Biochemist: The target is a Clan AA aspartic protease from a Myxococcales bacterium: MKRFATSFDPDGELIVVEGRIAGPRGSSGGRLVLDTGAAMTTITPELAELLGYSAREGLRRTRVHTALGSEEGYLLEVAELMALGTVLQRFRVHVFDLGYDDIDGLVGLSFLRRLNYEIRSAEYRVLVEPVARATA

The starting nanobody, numbered sequentially, is: QVQLVESGGGLVQAGGSLRLSCAASGYTSRLYAMGWYRQAPGKERELVAGITSKNGSTYYADSVKGRFTISRDNAKNTVYLQMNSLKPEDTAVYYCAATLLASASSIYWGQGTQVTVSS

Predicted starting complex, target first:
Amino acid sequence: MKRFATSFDPDGELIVVEGRIAGPRGSSGGRLVLDTGAAMTTITPELAELLGYSAREGLRRTRVHTALGSEEGYLLEVAELMALGTVLQRFRVHVFDLGYDDIDGLVGLSFLRRLNYEIRSAEYRVLVEPVARATA
Amino acid sequence: QVQLVESGGGLVQAGGSLRLSCAASGYTSRLYAMGWYRQAPGKERELVAGITSKNGSTYYADSVKGRFTISRDNAKNTVYLQMNSLKPEDTAVYYCAATLLASASSIYWGQGTQVTVSS
């Protein structure tokens, strides 16, 4: 069975992969940090708004605990999220401002638990085994 | 995996000043925010001041506004807390905190530095 593979920047301090997210106004590509330390997959408010979502479409408000105390985000069901060779439909993400211009989101455990993956550090690649198709 | 090292605490008379430093090391790229908390004996740990890494936005607790100033040096991944006009009620252990990429799982704490303000 052929494994999905994607490269990451050997000089980058974070593993950034390309994703695509769909909403009412279409889809957009995004730069997503692979983050096994994050429970929820997250996108920025800017990306959510570009796709046609707002906090009104959110399932509920959430709290994020940071070094600045308790800050607010919201839980959102996006029409589709594609990353790491995997497409998930009607997928729940957290919407929260990540504070950086060049990052559109985080791929967290809520997405990653659907995959068997390897981080090949010396090869600067992420390898992913085929999983049950989310579009079926 | 971020380590935080505080310094600059000590004993000072009321009305005096101290400057705390917190140096972050390890995986410090994409630090979202750093802040200072304090905990007096028998009290809950409370946020005193915070600063974001990207745009330098700041937060201050009402009890310290006008007396404390948070600042940062992004090249050194270090934040400073300048504490002026110190009062006995500022006596506490001061803790540095940091967050990577605004993830709750990335809240890191220092071991604390004691600040004691005598009358």
């Amino acid at each position: 069975m052929k494994r999905f593979a994607t490269s990451f920047d050997p000089d980058g301090e974070l593993i950034v992969v390309e994703g695509r997210i769909a909403g009412p106004r279409g889809s957009s590509g995004g730069r997503l940090v692979l983050d096994t330390g994050a429970a929820m997959t997250t996108i920025t408010p800017e990306l959510a708004e570009l796709l046609g979502y707002s906090a009104r479409e959110g399932l509920r408000r959430t709290r994020v605990h940071t070094a600045l105390g308790s800050e607010e985000g919201y839980l959102l069901e996006v029409a589709e999220l594609m990353a790491l060779g995997t497409v998930l439909q009607r997928f729940r993400v957290h919407v929260f401002d990540l504070g950086y211009d060049d990052i559109d989101g985080l791929v967290g455990l809520s997405f990653l638990r659907r995959l068997n993956y390897e981080i090949r550090s010396a090869e600067y690649r992420v390898l992913v085994e085929p999983v049950a198709r989310a579009t079926a | 995996q971020v380590q935080l090292v505080e310094s600059g605490g000590g004993l000072v008379q009321a009305g005096g000043s101290l400057r705390l430093s917190c140096a972050a090391s390890g995986y410090t790229s994409r630090l979202y925010a750093m802040g200072w908390y304090r905990q007096a004996p028998g009290k809950e740990r409370e946020l005193v001041a915070g600063i974001t890494s990207k745009n330098g936005s700041t937060y201050y607790a009402d009890s310290v506004k006008g007396r404390f100033t948070i600042s940062r040096d992004n090249a050194k991944n270090t934040v400073y807390l300048q504490m002026n006009s110190l009062k006995p009620e500022d006596t506490a252990v001061y803790y540095c905190a940091a967050t990577l990429l605004a993830s709750a799982s990335s809240i890191y704490w220092g071991q604390g530095t004691q600040v004691t303000v005598s009358s």

Structural biologist: Every structure here is computed, and every verdict on binding comes from a predicted score rather than a measurement.

Biochemist: What do T to N at position 52 in CDR2 and T to G at position 99 in CDR3 do together?

Structural biologist: They leave predicted binding about level, so the starting design remains the running best. Binder T52 only grazes target L68, whereas asparagine hydrogen-bonds to target E71. Glycine gives up binder T99's contact with target T66 and its hydrogen bond to the target's A67 backbone. The pose shifts, and gains may offset losses.

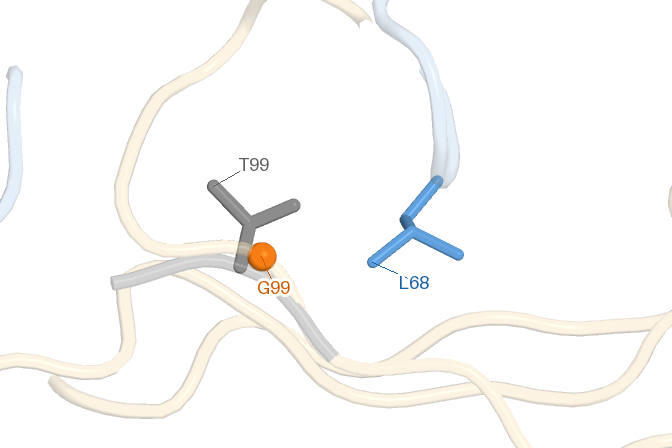
T to G at position 99 near target L68, old binder overlaid on the new pose, with old side chains gray, new ones orange and target residues blue. Only one of the repeated predictions is pictured each time, with dashes for its possible hydrogen bonds; some don't hold up in repeat predictions, and the text doesn't count them.

Biochemist: What about S to T at position 106, in CDR3?

Structural biologist: It is predicted to be harmless but no real help, and is not kept. Neither side chain makes steady contact with the target.

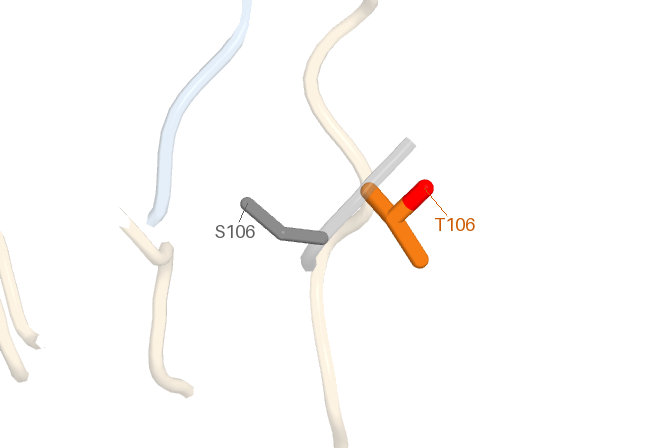
S to T at position 106, old binder overlaid on the new pose, with no target residue close enough to draw.

Biochemist: And G to S at position 35, in CDR1?

Structural biologist: That is a predicted gain, and the candidate becomes the running best. Glycine hardly reaches target A67, while serine rests against it and hydrogen-bonds to its backbone. A small hydroxyl seems well suited to securing this target loop.

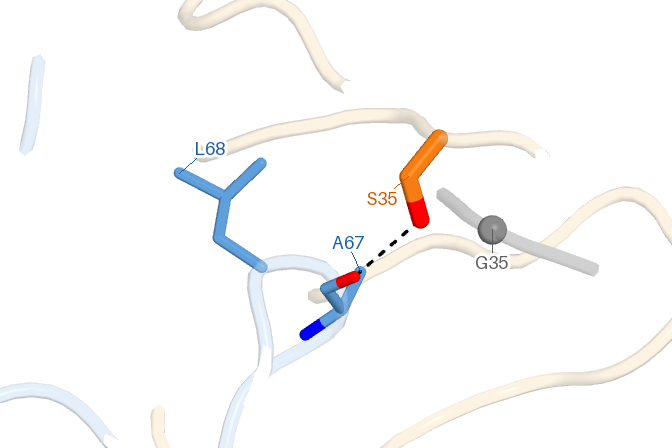
G to S at position 35, with target A67 and L68.

Biochemist: How does S to Y at position 35 compare?

Structural biologist: It is far inferior by the score, so serine stays. The serine's bond to target A67 gives way to no reliable binding arrangement at all. Tyrosine also has a hydroxyl, but on a ring probably too large for this space.

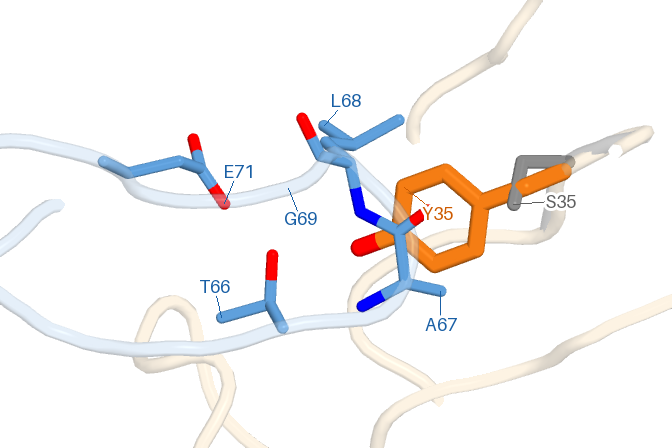
S to Y at position 35, overlaid on the earlier pose, with target T66 to G69 and E71.

Biochemist: What happens with I to D at position 107, in CDR3?

Structural biologist: A large predicted loss rules it out. Isoleucine lies against target H65 and T66, and with aspartate the complex cannot be modelled confidently. Replacing a nonpolar contact with a charge that prefers water is plausibly costly.

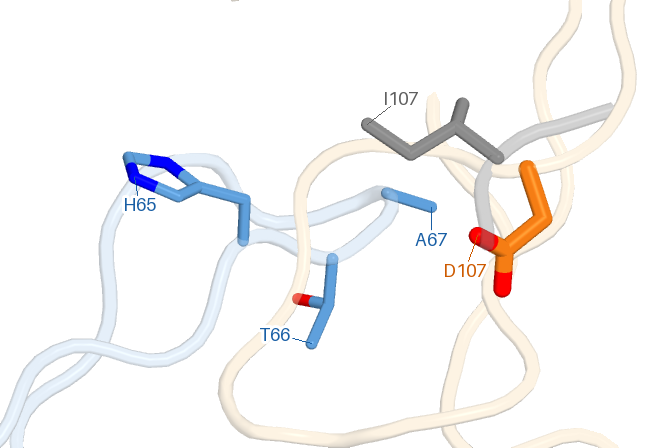
I to D at position 107, overlaid on the earlier pose, with target H65, T66 and A67.

Biochemist: Take R to Y at position 30 in CDR1, with A to L at position 98 in CDR3.

Structural biologist: The pair is predicted to weaken binding greatly and is dropped. Binder R30 touches target Y100 and forms a salt bridge with target D102, while binder A98 just brushes target A67. The candidate has no dependable placement. Lost charge or added bulk could be responsible.

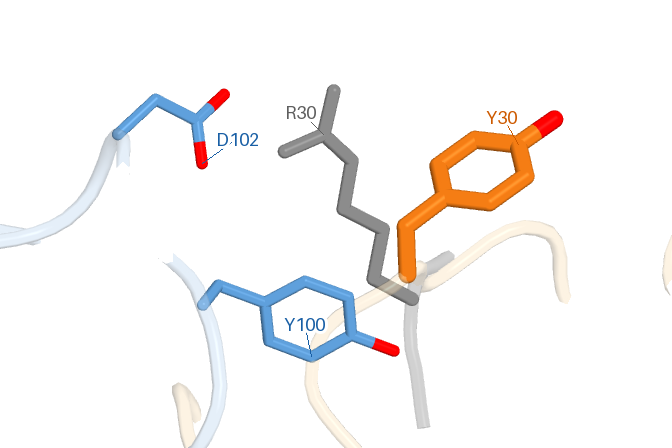
R to Y at position 30, overlaid on the earlier pose, with target Y100 and D102.

Biochemist: And L to F at position 31, in CDR1?

Structural biologist: This candidate is predicted to bind much more weakly, so leucine stays. Binder L31 makes a backbone hydrogen bond to target Y100, whereas phenylalanine only skims target G99 and Y100. The pose shifts, and binder S35 and Y37 lose their bonds to target A67, suggesting the ring disturbs the wider fit.

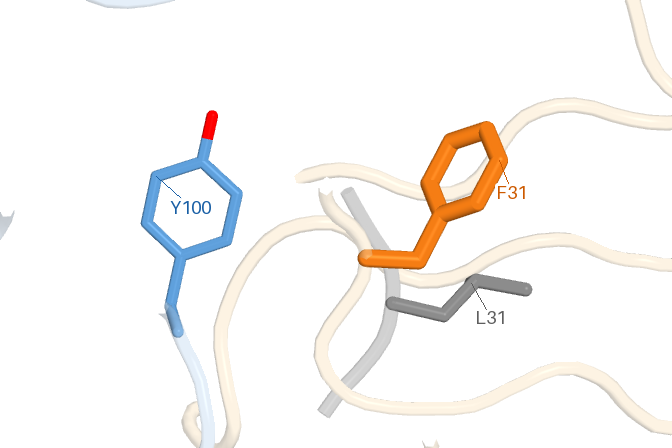
L to F at position 31, with target Y100.

Biochemist: What does Y to W at position 32, also in CDR1, do?

Structural biologist: Predicted binding is essentially unchanged, and tyrosine is retained. Both rings sit against target T66, L68, E71, F96 and L98. Tryptophan trades the hydrogen bond to target E71 for one to the target's D97 backbone, so either aromatic appears to suit this largely nonpolar patch.

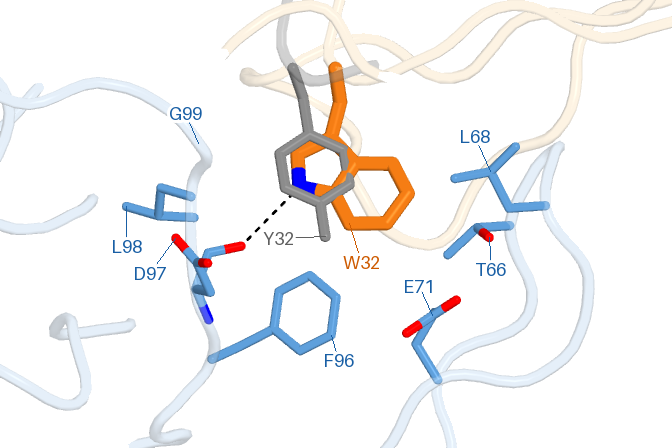
Y to W at position 32, with target T66, L68, E71 and F96 to G99.

Biochemist: How about T to P at position 58 in CDR2, with A to L at position 102 in CDR3?

Structural biologist: They are predicted to strengthen binding greatly, and both enter the running best. Position 58 has no steady target contact either way. Alanine at 102 scarcely reaches target D35, but leucine nestles against target L14, V33 and D35. Binder R30 also gains a salt bridge to target E13. Nonpolar burial is an attractive explanation, though a contribution from proline cannot be excluded.

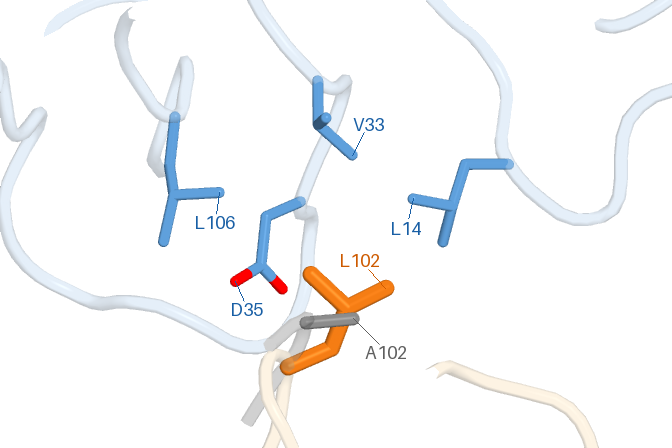
A to L at position 102, with target L14, V33, D35 and L106.

Biochemist: What follows from R to K at position 30 with T to W at position 99?

Structural biologist: A steep predicted loss, so neither is kept. Binder R30 now bridges target E13 and D102, and binder T99 bonds to the target's A67 backbone, but the candidate finds no convincing fit. Lysine preserves the charge, which makes tryptophan's bulk the likelier problem, although the pair cannot separate them.

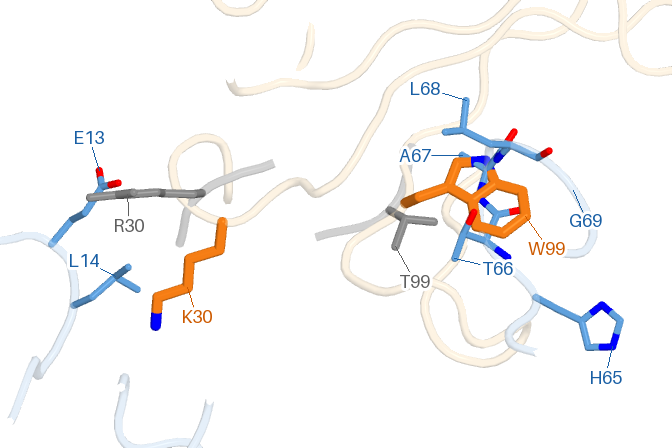
R to K at position 30 and T to W at position 99, overlaid on the earlier pose, with target E13, L14 and H65 to G69.

Biochemist: And R to S at position 30 with S to G at position 35?

Structural biologist: That combination is predicted to be very harmful and is discarded. Serine at 30 loses the salt bridges to target E13 and D102 and only grazes target L14 and Y100. Glycine at 35 loses the bond to target A67, undoing an earlier gain, so the arginine's share is uncertain.

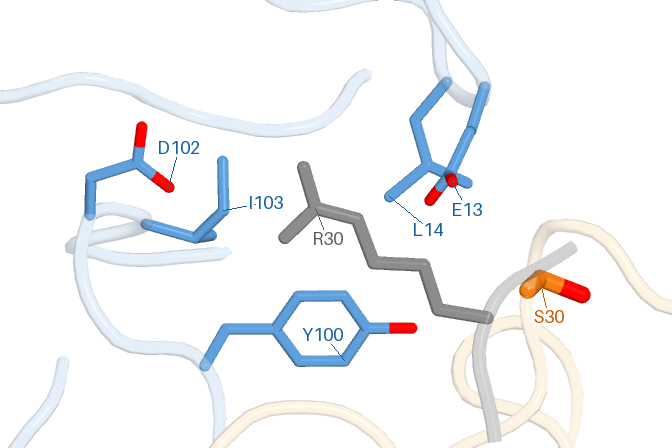
R to S at position 30, with target E13, L14, Y100, D102 and I103.

Biochemist: What about L to Y at position 31?

Structural biologist: By the score it is far inferior, and leucine stays. Tyrosine keeps the backbone bond to target Y100, touches target L14 and I103, and hydrogen-bonds to target D102. However, the pose shifts and binder R30 loses its salt bridge to target E13. As with phenylalanine, the ring seems to unsettle other contacts.

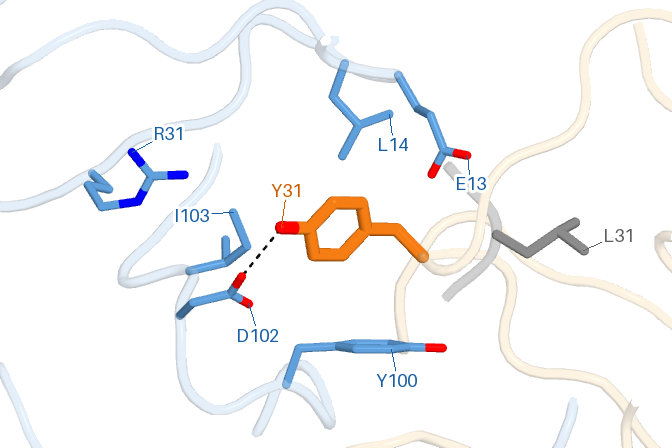
L to Y at position 31, old binder overlaid on the new pose, with target E13, L14, R31, Y100, D102 and I103.

Biochemist: How does T to L at position 99 fare?

Structural biologist: Binding is predicted to weaken sharply, so it is rejected. Threonine fits against target T66 and bonds to the A67 backbone, while leucine yields no trustworthy complex. Since glycine was tolerated alongside the position 52 mutation, crowding may matter more than the missing hydroxyl.

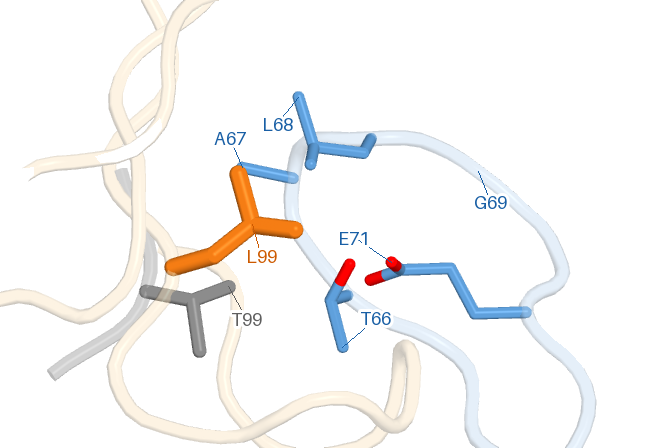
T to L at position 99, overlaid on the earlier pose, with target T66 to G69 and E71.

Biochemist: And L to R at position 102?

Structural biologist: The predicted loss is large, and leucine remains. Arginine leaves target L14, V33 and D35 for target T66 and F96, forming a salt bridge with E71 and a hydrogen bond to the D97 backbone. Binder R30 also loses target E13. The new polar contacts apparently cannot replace what is given up.

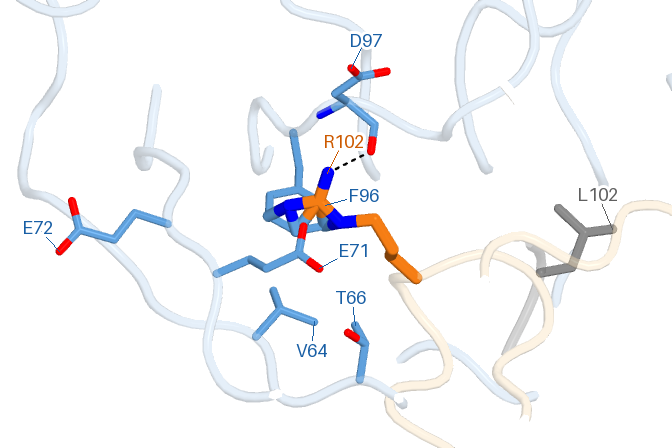
L to R at position 102, old binder overlaid on the new pose, with target V64, T66, E71, E72, F96 and D97.

Biochemist: What does T to E at position 99 give?

Structural biologist: A candidate predicted to bind far more weakly, so threonine stays. In place of its contacts with target T66 and A67, there is no credible arrangement. Glutamate is longer and charged, consistent with a cramped site that accepts only small residues.

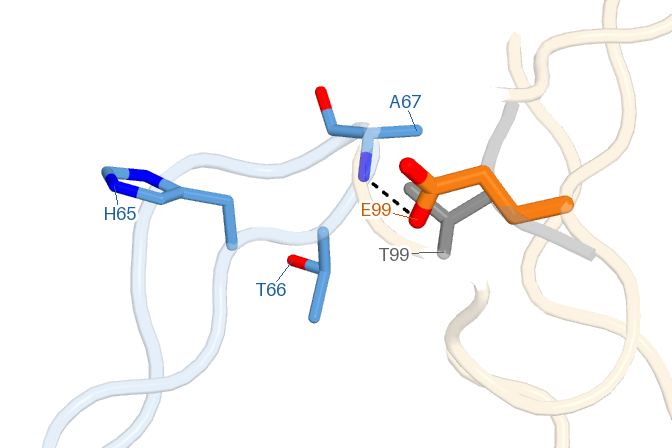
T to E at position 99, with target H65, T66 and A67.

Biochemist: What about K to F at position 54, in CDR2?

Structural biologist: It is predicted to be strongly harmful and is not adopted. Lysine forms a salt bridge with target D101, and its backbone bonds to that of target G99. Phenylalanine merely leans on target Y100, and binder R30 loses target E13. This acidic target loop probably prefers a positive partner.

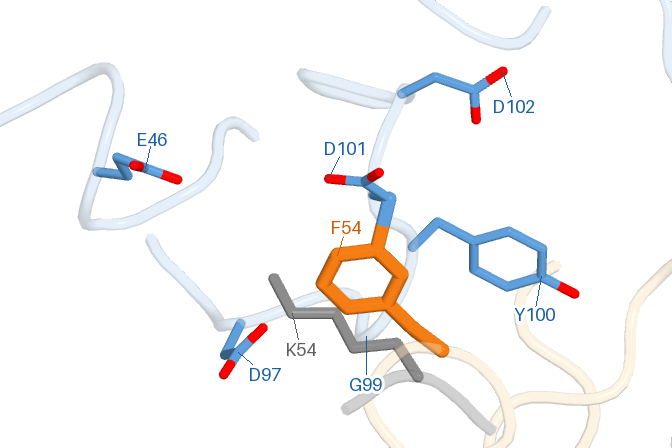
K to F at position 54, with target E46, D97 and G99 to D102.

Biochemist: And S to R at position 29, in CDR1?

Structural biologist: A large predicted loss keeps serine in place. Serine just brushes target L14 and arginine has no steady partner, so local contacts explain little. The effect may be indirect, since binder K54 loses its salt bridge to target D101 and binder S53 its contact with target Y100.

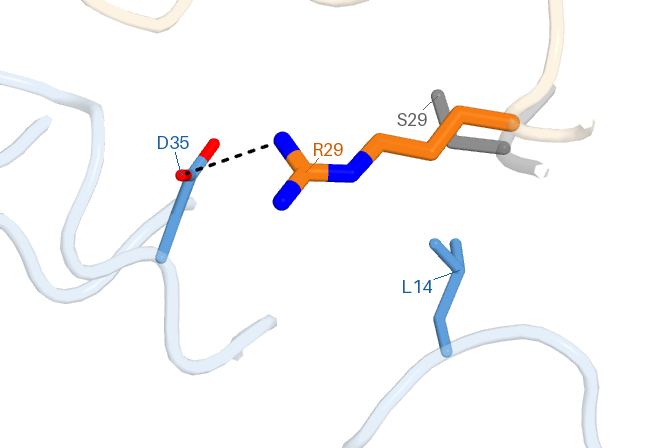
S to R at position 29, with target L14 and D35.

Biochemist: What does A to L at position 104, in CDR3, do?

Structural biologist: It is predicted to strengthen binding and joins the running best. Alanine lies at the fringe of target V64, H65 and T66, while leucine reaches target F96. Covering that aromatic ring with a nonpolar side chain plausibly accounts for the gain.

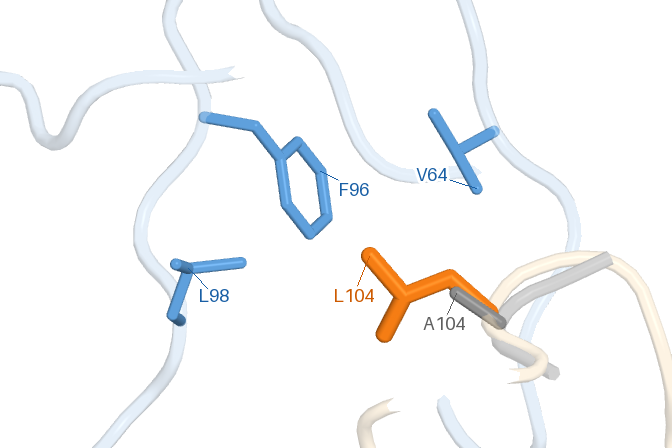
A to L at position 104, with target V64, F96 and L98.

Biochemist: Which design is best overall?

Structural biologist: That candidate, which carries S35, P58, L102 and L104. Its interface is confidently modelled, and it is predicted to bind far more tightly than the start: QVQLVESGGGLVQAGGSLRLSCAASGYTSRLYAMSWYRQAPGKERELVAGITSKNGSPYYADSVKGRFTISRDNAKNTVYLQMNSLKPEDTAVYYCAATLLLSLSSIYWGQGTQVTVSS

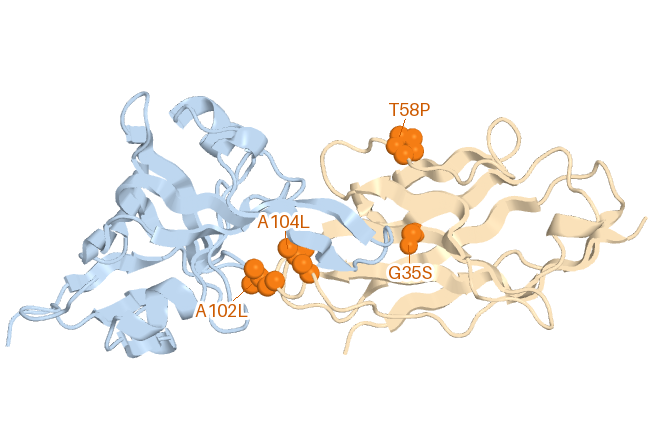
The final complex, with the target pale blue, the binder pale orange and side chains that differ from the start as orange spheres.

Biochemist: So what does this target want from a binder?

Structural biologist: The predictions favor a close fit around the target's T66 to G69 loop, with binder S35, Y37 and T99 hydrogen-bonding to its backbone and nonpolar I107 alongside. They favor an aromatic at binder position 32, and leucines at 102 and 104 to cover target L14, V33 and F96. Near target E13, D101 and D102, they favor positive residues at binder positions 30 and 54, though position 30 never changes alone.

They disfavor bulk at binder positions 35 and 99, aromatics at 31 and 54, arginine at 29 and 102, and aspartate at 107. Extra contacts are not enough if established ones are lost elsewhere.